The target is the crossover junction endodeoxyribonuclease RusA from Xanthomonadaceae, and the binder is a 63-residue minibinder.

Target sequence: MTKLTLPWPPSVNRYWRSFNGRVLIAAAGRRYRTDVELVMRLAGLRGVGALPVEVAIEAWLPDLRRRDIDNVLKAPLDALTHAGMWEDDSQVMALSIRKAGMDRARPRLELTIRGEGDAD

Starting binder sequence: QERPLNVIVPLNAKTEKEVERGVRKFKKLVERETKGIAESIVVTPAKDKKGNPVIYADVILKQ

Backbone model:
């Protein structure tokens, strides 16, 4: 079982941009990917390889604005894939996210990643 | 432009001396990994919501 904390992601409309009918990562998305790579190094995490995993996310919101909770999921999954947490996000066999509360000082995502063979 | 990075890692420590050693080691790691890109680094021992010992690193990154 692996636990890590990720920074609050940029919004989906700031993570990606369109150019000539192509979807490209924008500057905010590139920075988020770099930040997630740094978090993995600081936490000493090398990823799960090809192991099937279950992911649970607790979201600590920066404010009280209404948000579609599923829009919060895309950036961390993209950034973890890019950083090598797994080989492909199809390895994520179960995914849950819940609003845990508001934390204006430290908005964040707290992730628990469990291999299918991990005991509770 | 500054951006905050909040990192929480587990701390395997049972005594106050072990906590101090763990914080010092983690602070050195954070300083090494953010060399040239951090405006400030604060490393603090704490407990998570379940009462487990952790270390916070609150980093302000350069743009």
């Amino acid at each position: 079982m692996t636990k890590l904390t990720l920074p609050w992601p940029p919004s989906v409309n700031r993570y990606w941009r369109s150019f000539n009918g192509r979807v490209l990562i924008a500057a905010a998305g590139r920075r988020y990917r770099t930040d997630v790579e740094l978090v993995m190094r600081l936490a000493g995490l090398r990823g799960v390889g090809a192991l099937p995993v279950e992911v649970a996310i607790e979201a600590w919101l920066p404010d009280l604005r209404r948000r579609d909770i599923d829009n919060v999921l895309k950036a961390p999954l993209d950034a973890l894939t890019h950083a090598g947490m797994w080989e492909d996000d199809s390895q994520v066999m179960a995914l849950s996210i819940r609003k845990a509360g508001m934390d204006r000082a430290r908005p964040r995502l707290e992730l628990t990643i469990r291999g299918e063979g991990d005991a509770d | 432009q500054e951006r905050p990075l909040n990192v929480i890692v587990p701390l395997n420590a049972k005594t106050e001396k072990e906590v101090e050693r763990g914080v010092r080691k983690f602070k050195k790691l954070v300083e090494r990994e953010t060399k040239g890109i951090a405006e400030s680094i604060v490393v603090t021992p704490a407990k998570d919501k379940k009462g487990n010992p952790v270390i916070y690193a609150d980093v302000i990154l350069k743009q």

The site centres on a helical stretch of the target, where nonpolar L38, V39, L42 and A43 lie among charged R31, D35 and R41. Strand residue T5 and loop residues P7 and R106 extend it. All structures and binding effects described here are computed, not measured.

The first design carries the binder replacements R3->E and N6->W. Once they are made, the predicted interaction with the target is greatly weakened. In the start, loop residue R3 forms a salt bridge with target D35 and rests against target R31 despite their like charges, while N6, in the first strand, touches target R106. The variant cannot be placed reliably on the target, so neither replacement can be singled out.

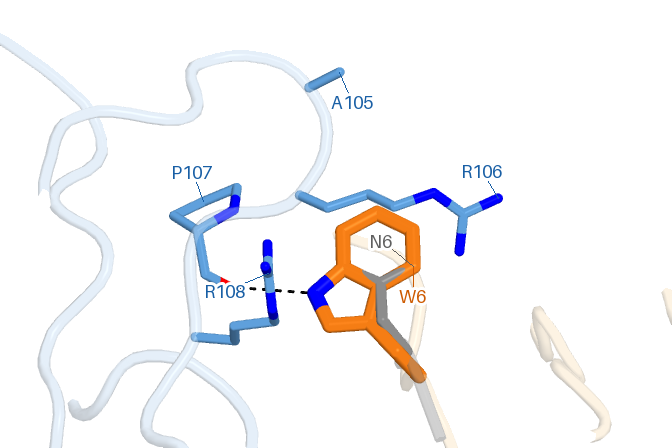
Binder N6->W near target R106 and P107, with the old side chain gray, the new one orange and target residues blue. These views use one predicted model apiece and draw its polar contacts as dashes; the text follows the consensus of the predictions, so the two can differ.

With R3->E and V7->L together, binding is expected to fall far below that of the start. Binder V7, in the first strand, normally leans on target L42. Leucine may crowd that spot, and glutamate at position 3 could repel target D35, but there is no dependable model of the complex to check either idea.

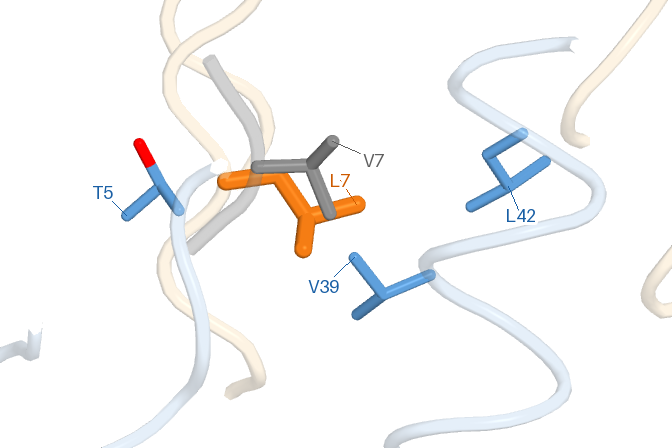
Binder V7->L with target T5, V39 and L42.

The replacement V30->M is predicted to underperform the start, which remains the best design so far. At this position in the binder's helix, valine and methionine both contact target L42, so the contacts do not explain the loss.

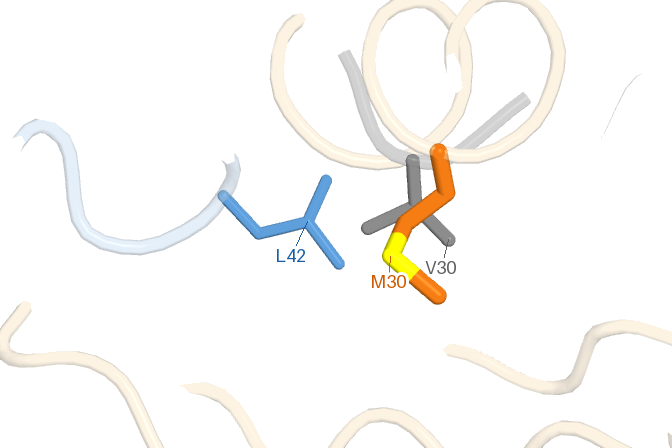
Binder V30->M beside target L42.

Once R3->I is made, the modelled interaction is weakened. Isoleucine still touches target R31, and binder L5 gains a contact with target D35, but the salt bridge to D35 is gone. That charge pair appears to be worth more than relief from having two arginines close together.

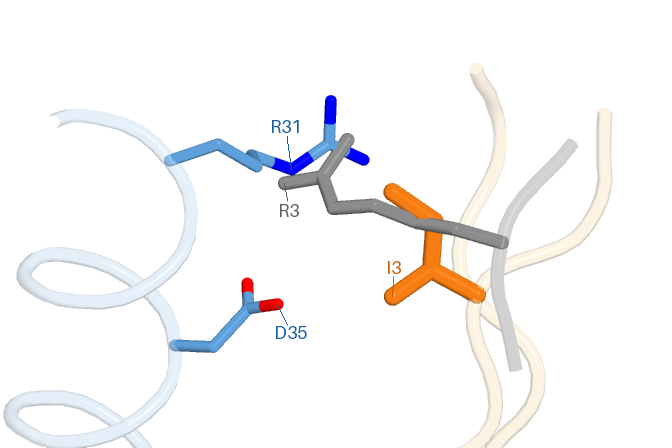
Binder R3->I with target R31 and D35.

For the design combining R3->K and V9->Y, expected binding drops sharply relative to the start, and no clear bound arrangement emerges. Lysine keeps the positive charge but has less reach than arginine. Tyrosine adds considerable bulk where V9, in the binder's first strand, meets target A43. Either change could be responsible.

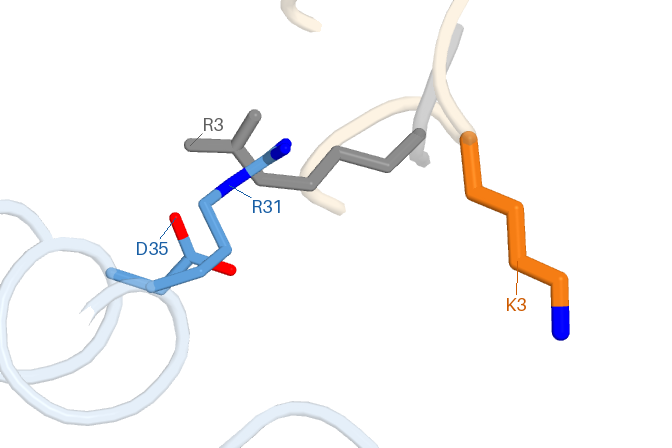
Binder R3->K with target R31 and D35.

The replacement F26->Y is predicted to outperform the start by a wide margin. Phenylalanine in the binder's helix lies against target L42. Tyrosine keeps that contact and adds a hydrogen bond to the backbone of the same residue. The two side chains differ only by a hydroxyl, so this bond probably accounts for the gain, anchoring a ring that already fits. This becomes the best design so far, and Y26 is carried forward.

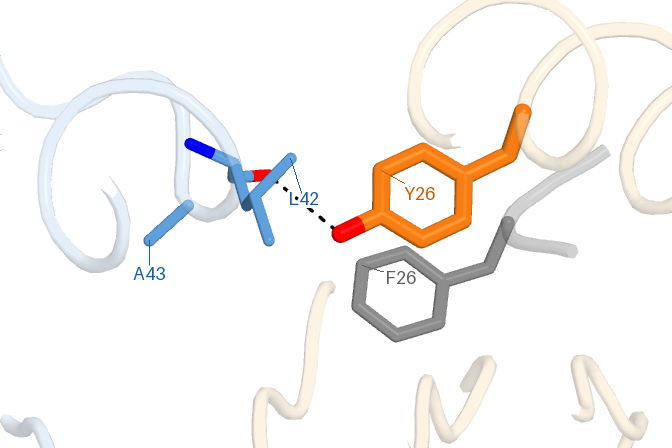
Binder F26->Y with target L42 and A43.

Once Y26->V is made, the predicted interaction is severely undermined. Valine loses both the hydrogen bond and the packing with target L42, presumably because it is too short to reach. Binder V9 also parts from target A43, and binder L61 from target L38. New contacts from binder L29 to target L42 and binder E33 to target L38 do not compensate.

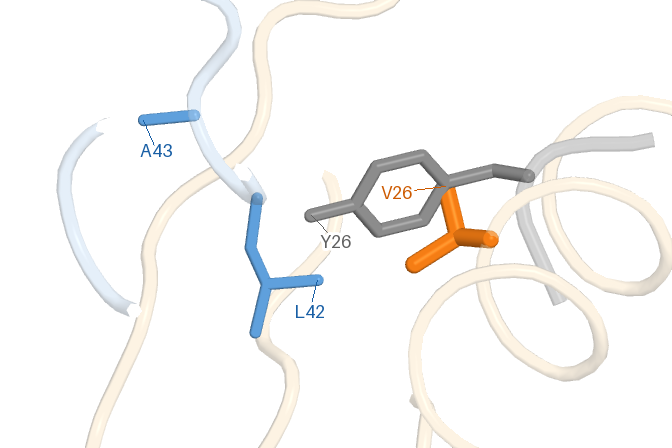
Binder Y26->V with target L42 and A43.

With R3->M and E33->A, binding is expected to decrease greatly relative to the best design so far. E33, in the binder's helix, normally forms a salt bridge with target R41 and touches target L42. The variant's position on the target is uncertain, plausibly because target D35 and R41 lose their charged partners at once.

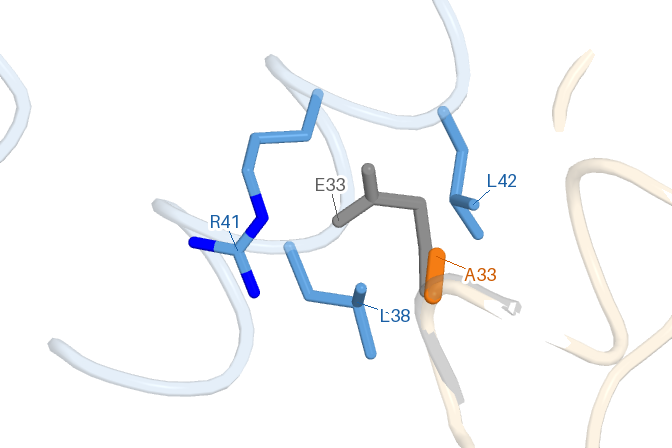
Binder E33->A, overlaid on the earlier design's pose, with target L38, R41 and L42.

The pair L5->G and Y26->M falls far short of the best design so far in predicted binding, and gives no trustworthy complex. L5, in the binder's first strand, normally nestles among target P7, L38 and V39. Glycine offers no side chain for that space and tends to loosen a strand, while methionine cannot reproduce the tyrosine's hydrogen bond. Both losses may contribute.

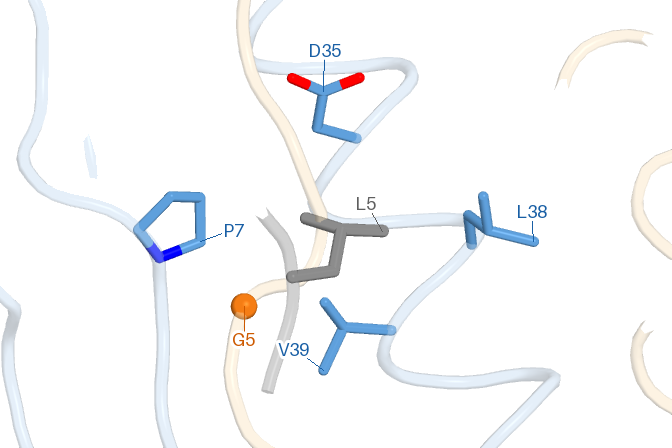
Binder L5->G, overlaid on the earlier design's pose, with target P7, D35, L38 and V39.

Once V7->M is made, the computed interaction is much weaker. Valine touches target L42 and A43, whereas methionine touches V39 and L42. Along the binder strand, L5 gains contact with target D35, N6 with target R106, and I8 forms a backbone hydrogen bond to target T5, but V9 loses target A43. The longer side chain seems to shift the strand, showing that added contacts need not mean a better fit.

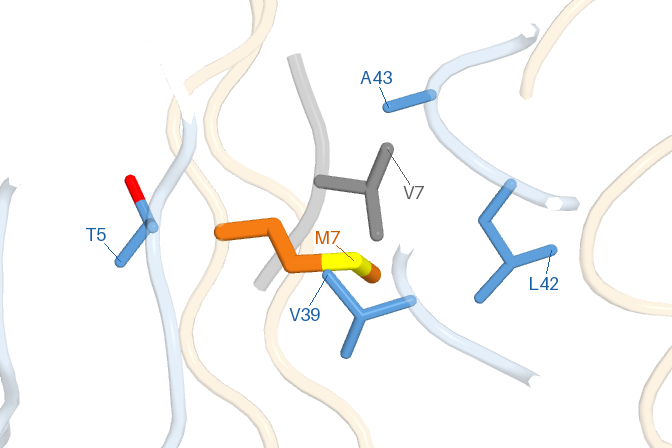
Binder V7->M with target T5, V39, L42 and A43.

For the design with R3->H and V59->Y, expected binding is far below that of the best design so far. Histidine is short and mostly neutral, an unlikely substitute in the salt bridge to target D35. V59, in the binder's third strand, only grazes target L42, and tyrosine there might disturb the binder's own packing. Without a reliable bound structure, both explanations remain tentative.

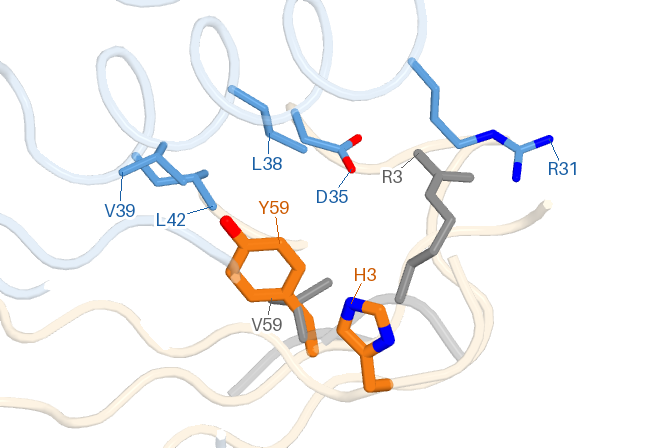
Binder R3->H and V59->Y, overlaid on the earlier design's pose, with target R31, D35, L38, V39 and L42.

Together, L5->R and N6->Y are predicted to trail the best design so far by a long way, with no settled placement on the target. Arginine would bring a charge into the nonpolar patch of target P7, L38 and V39. That is a likely cost, though a ring at binder position 6, where asparagine merely brushes target T5, may also matter.

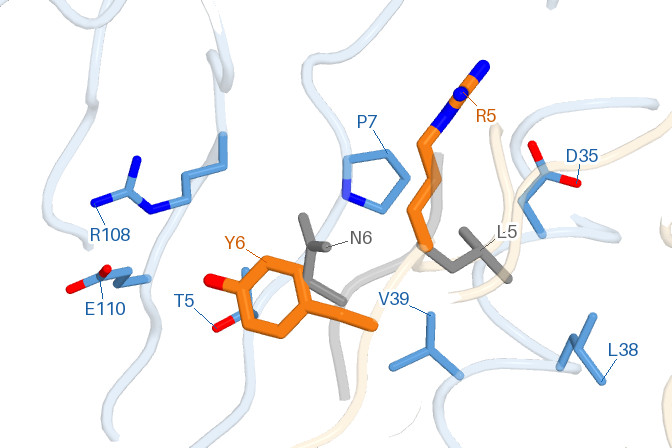
Binder L5->R and N6->Y, overlaid on the earlier design's pose, with target residues including T5, P7, L38 and V39.

Once V9->M and E33->L are made, the predicted interaction is weakened. Methionine still meets target A43, and leucine lies against target R41 and L42, but it cannot form the salt bridge with R41. Nonpolar contact may be a poor trade for that pairing, although the larger residue at binder position 9 could share the blame.

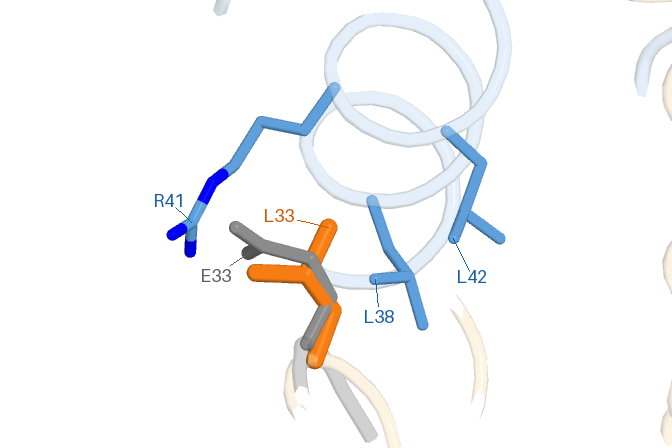
Binder E33->L with target L38, R41 and L42.

With L29->F and I55->A, binding is expected to increase relative to the best design so far. L29, in the binder's helix, has no lasting contact with the target, whereas phenylalanine reaches target L42. Binder E33 also gains packing against target R41, and binder T34 against target L42. Position 55, in the binder's third strand, makes no consistent contact before or after. The ring is therefore the likelier contributor, but the effects are not separated. Both replacements are carried forward with Y26.

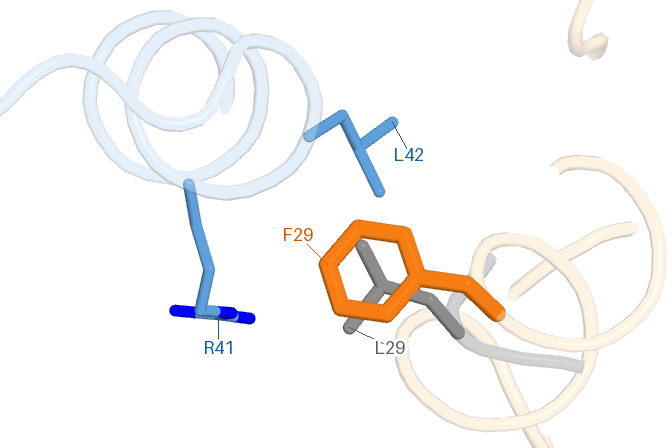
Binder L29->F with target R41 and L42.

The combination of R3->P and V7->A is predicted to perform far below this new best design. Proline gives up the contacts with target R31 and D35 and only skims target A105. Alanine keeps target L42 and A43 but misses V39, which valine reaches in the best design so far. A new salt bridge between binder E2 and target R31 apparently cannot offset these losses.

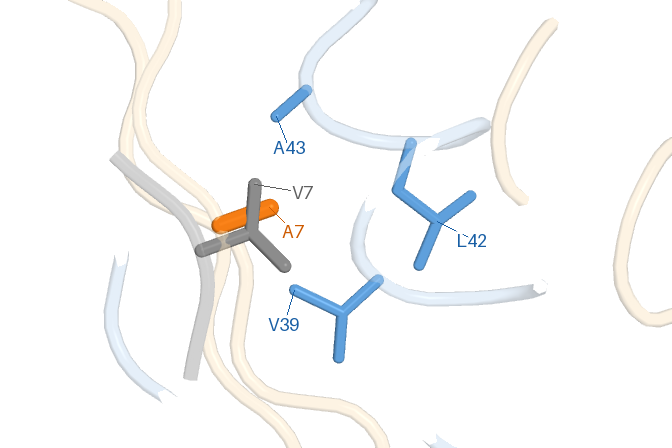
Binder V7->A with target V39, L42 and A43.

Once E33->D is made, the modelled interaction is weaker. Aspartate keeps both the salt bridge and the packing with target R41 but no longer touches target L42. Glutamate's extra methylene thus seems useful: a charged residue can contribute through its carbon chain as well as its tip.

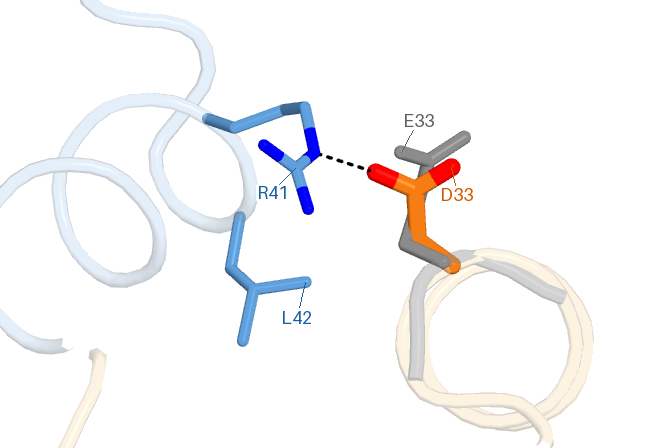
Binder E33->D with target R41 and L42.

With the binder replacement I41->V, binding is expected to stay about level with the best design so far. Neither side chain engages the target steadily from this position in the second strand, and the loss of one carbon appears tolerated. The replacement is not kept.

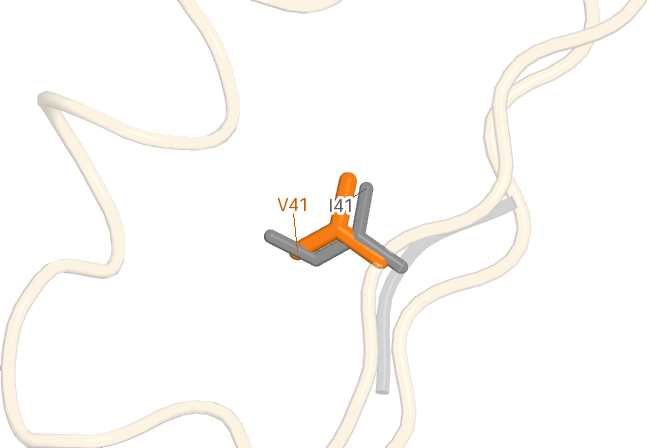
Binder I41->V, with no target residue near enough to draw.

The replacement E2->K roughly matches the best design so far in predicted binding. It reverses a charge in a binder loop, but neither residue has a stable partner on the target, which probably explains the indifference. E2 stays.

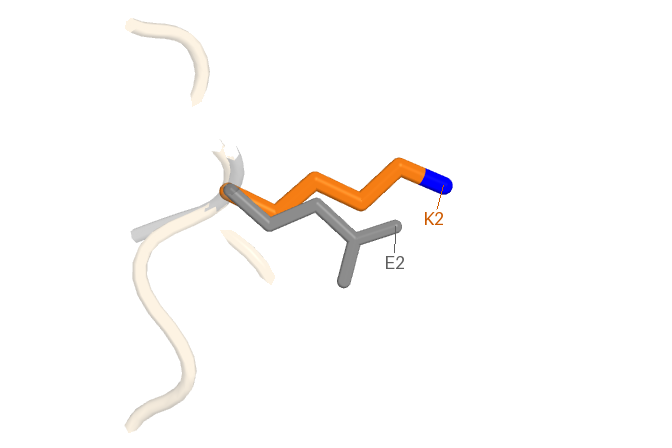
Binder E2->K, with no target residue close enough to show.

Once F29->V is made, the predicted interaction is weakened. Valine loses the ring's contact with target L42, and binder E33 loses its packing against target R41. This supports a role for a large side chain at position 29, though it does not reveal what I55->A contributes.

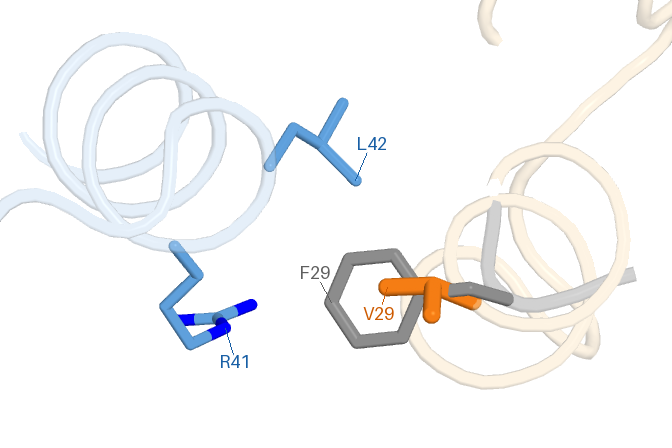
Binder F29->V with target R41 and L42.

The best design overall carries F26->Y, L29->F and I55->A. It is predicted to bind far better than the start, and its interface is modelled with confidence.

Final binder sequence: QERPLNVIVPLNAKTEKEVERGVRKYKKFVERETKGIAESIVVTPAKDKKGNPVAYADVILKQ

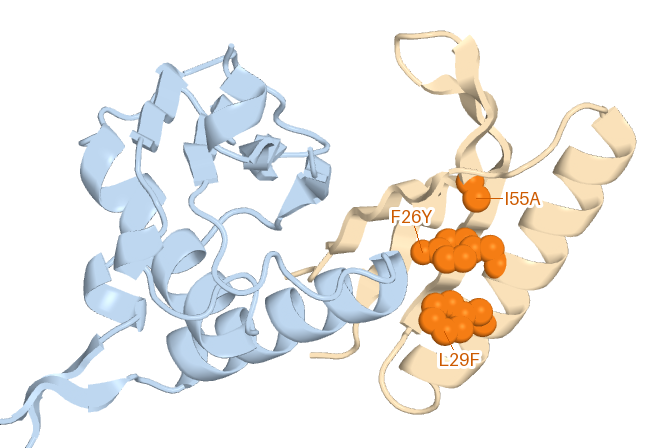
The whole final complex, with the target pale blue, the binder pale orange and the side chains that differ from the start as orange spheres.

The predictions favor a binder that surrounds target L42. On the binder's helix, that means tyrosine at position 26 to hydrogen bond with the L42 backbone, a large nonpolar residue such as phenylalanine at 29, and valine over methionine at 30, with T34 covering target L38 and L42. On the binder's first strand, they favor leucine at 5 against target P7, L38 and V39, and compact valines at 7 and 9 beside target A43. From the third strand, binder Y56 hydrogen bonds to target R106 and binder L61 touches target L38, though neither is tested by replacement.

Around this nonpolar centre, the predictions favor long, charged binder side chains: arginine at 3 for target D35, and glutamate at 33 to pair with target R41 while still reaching L42. They argue against giving up these salt bridges, shrinking the rings at 26 and 29, or lengthening the side chain at 7. Glycine or arginine at 5 also looks unfavorable, although that evidence comes only from paired replacements.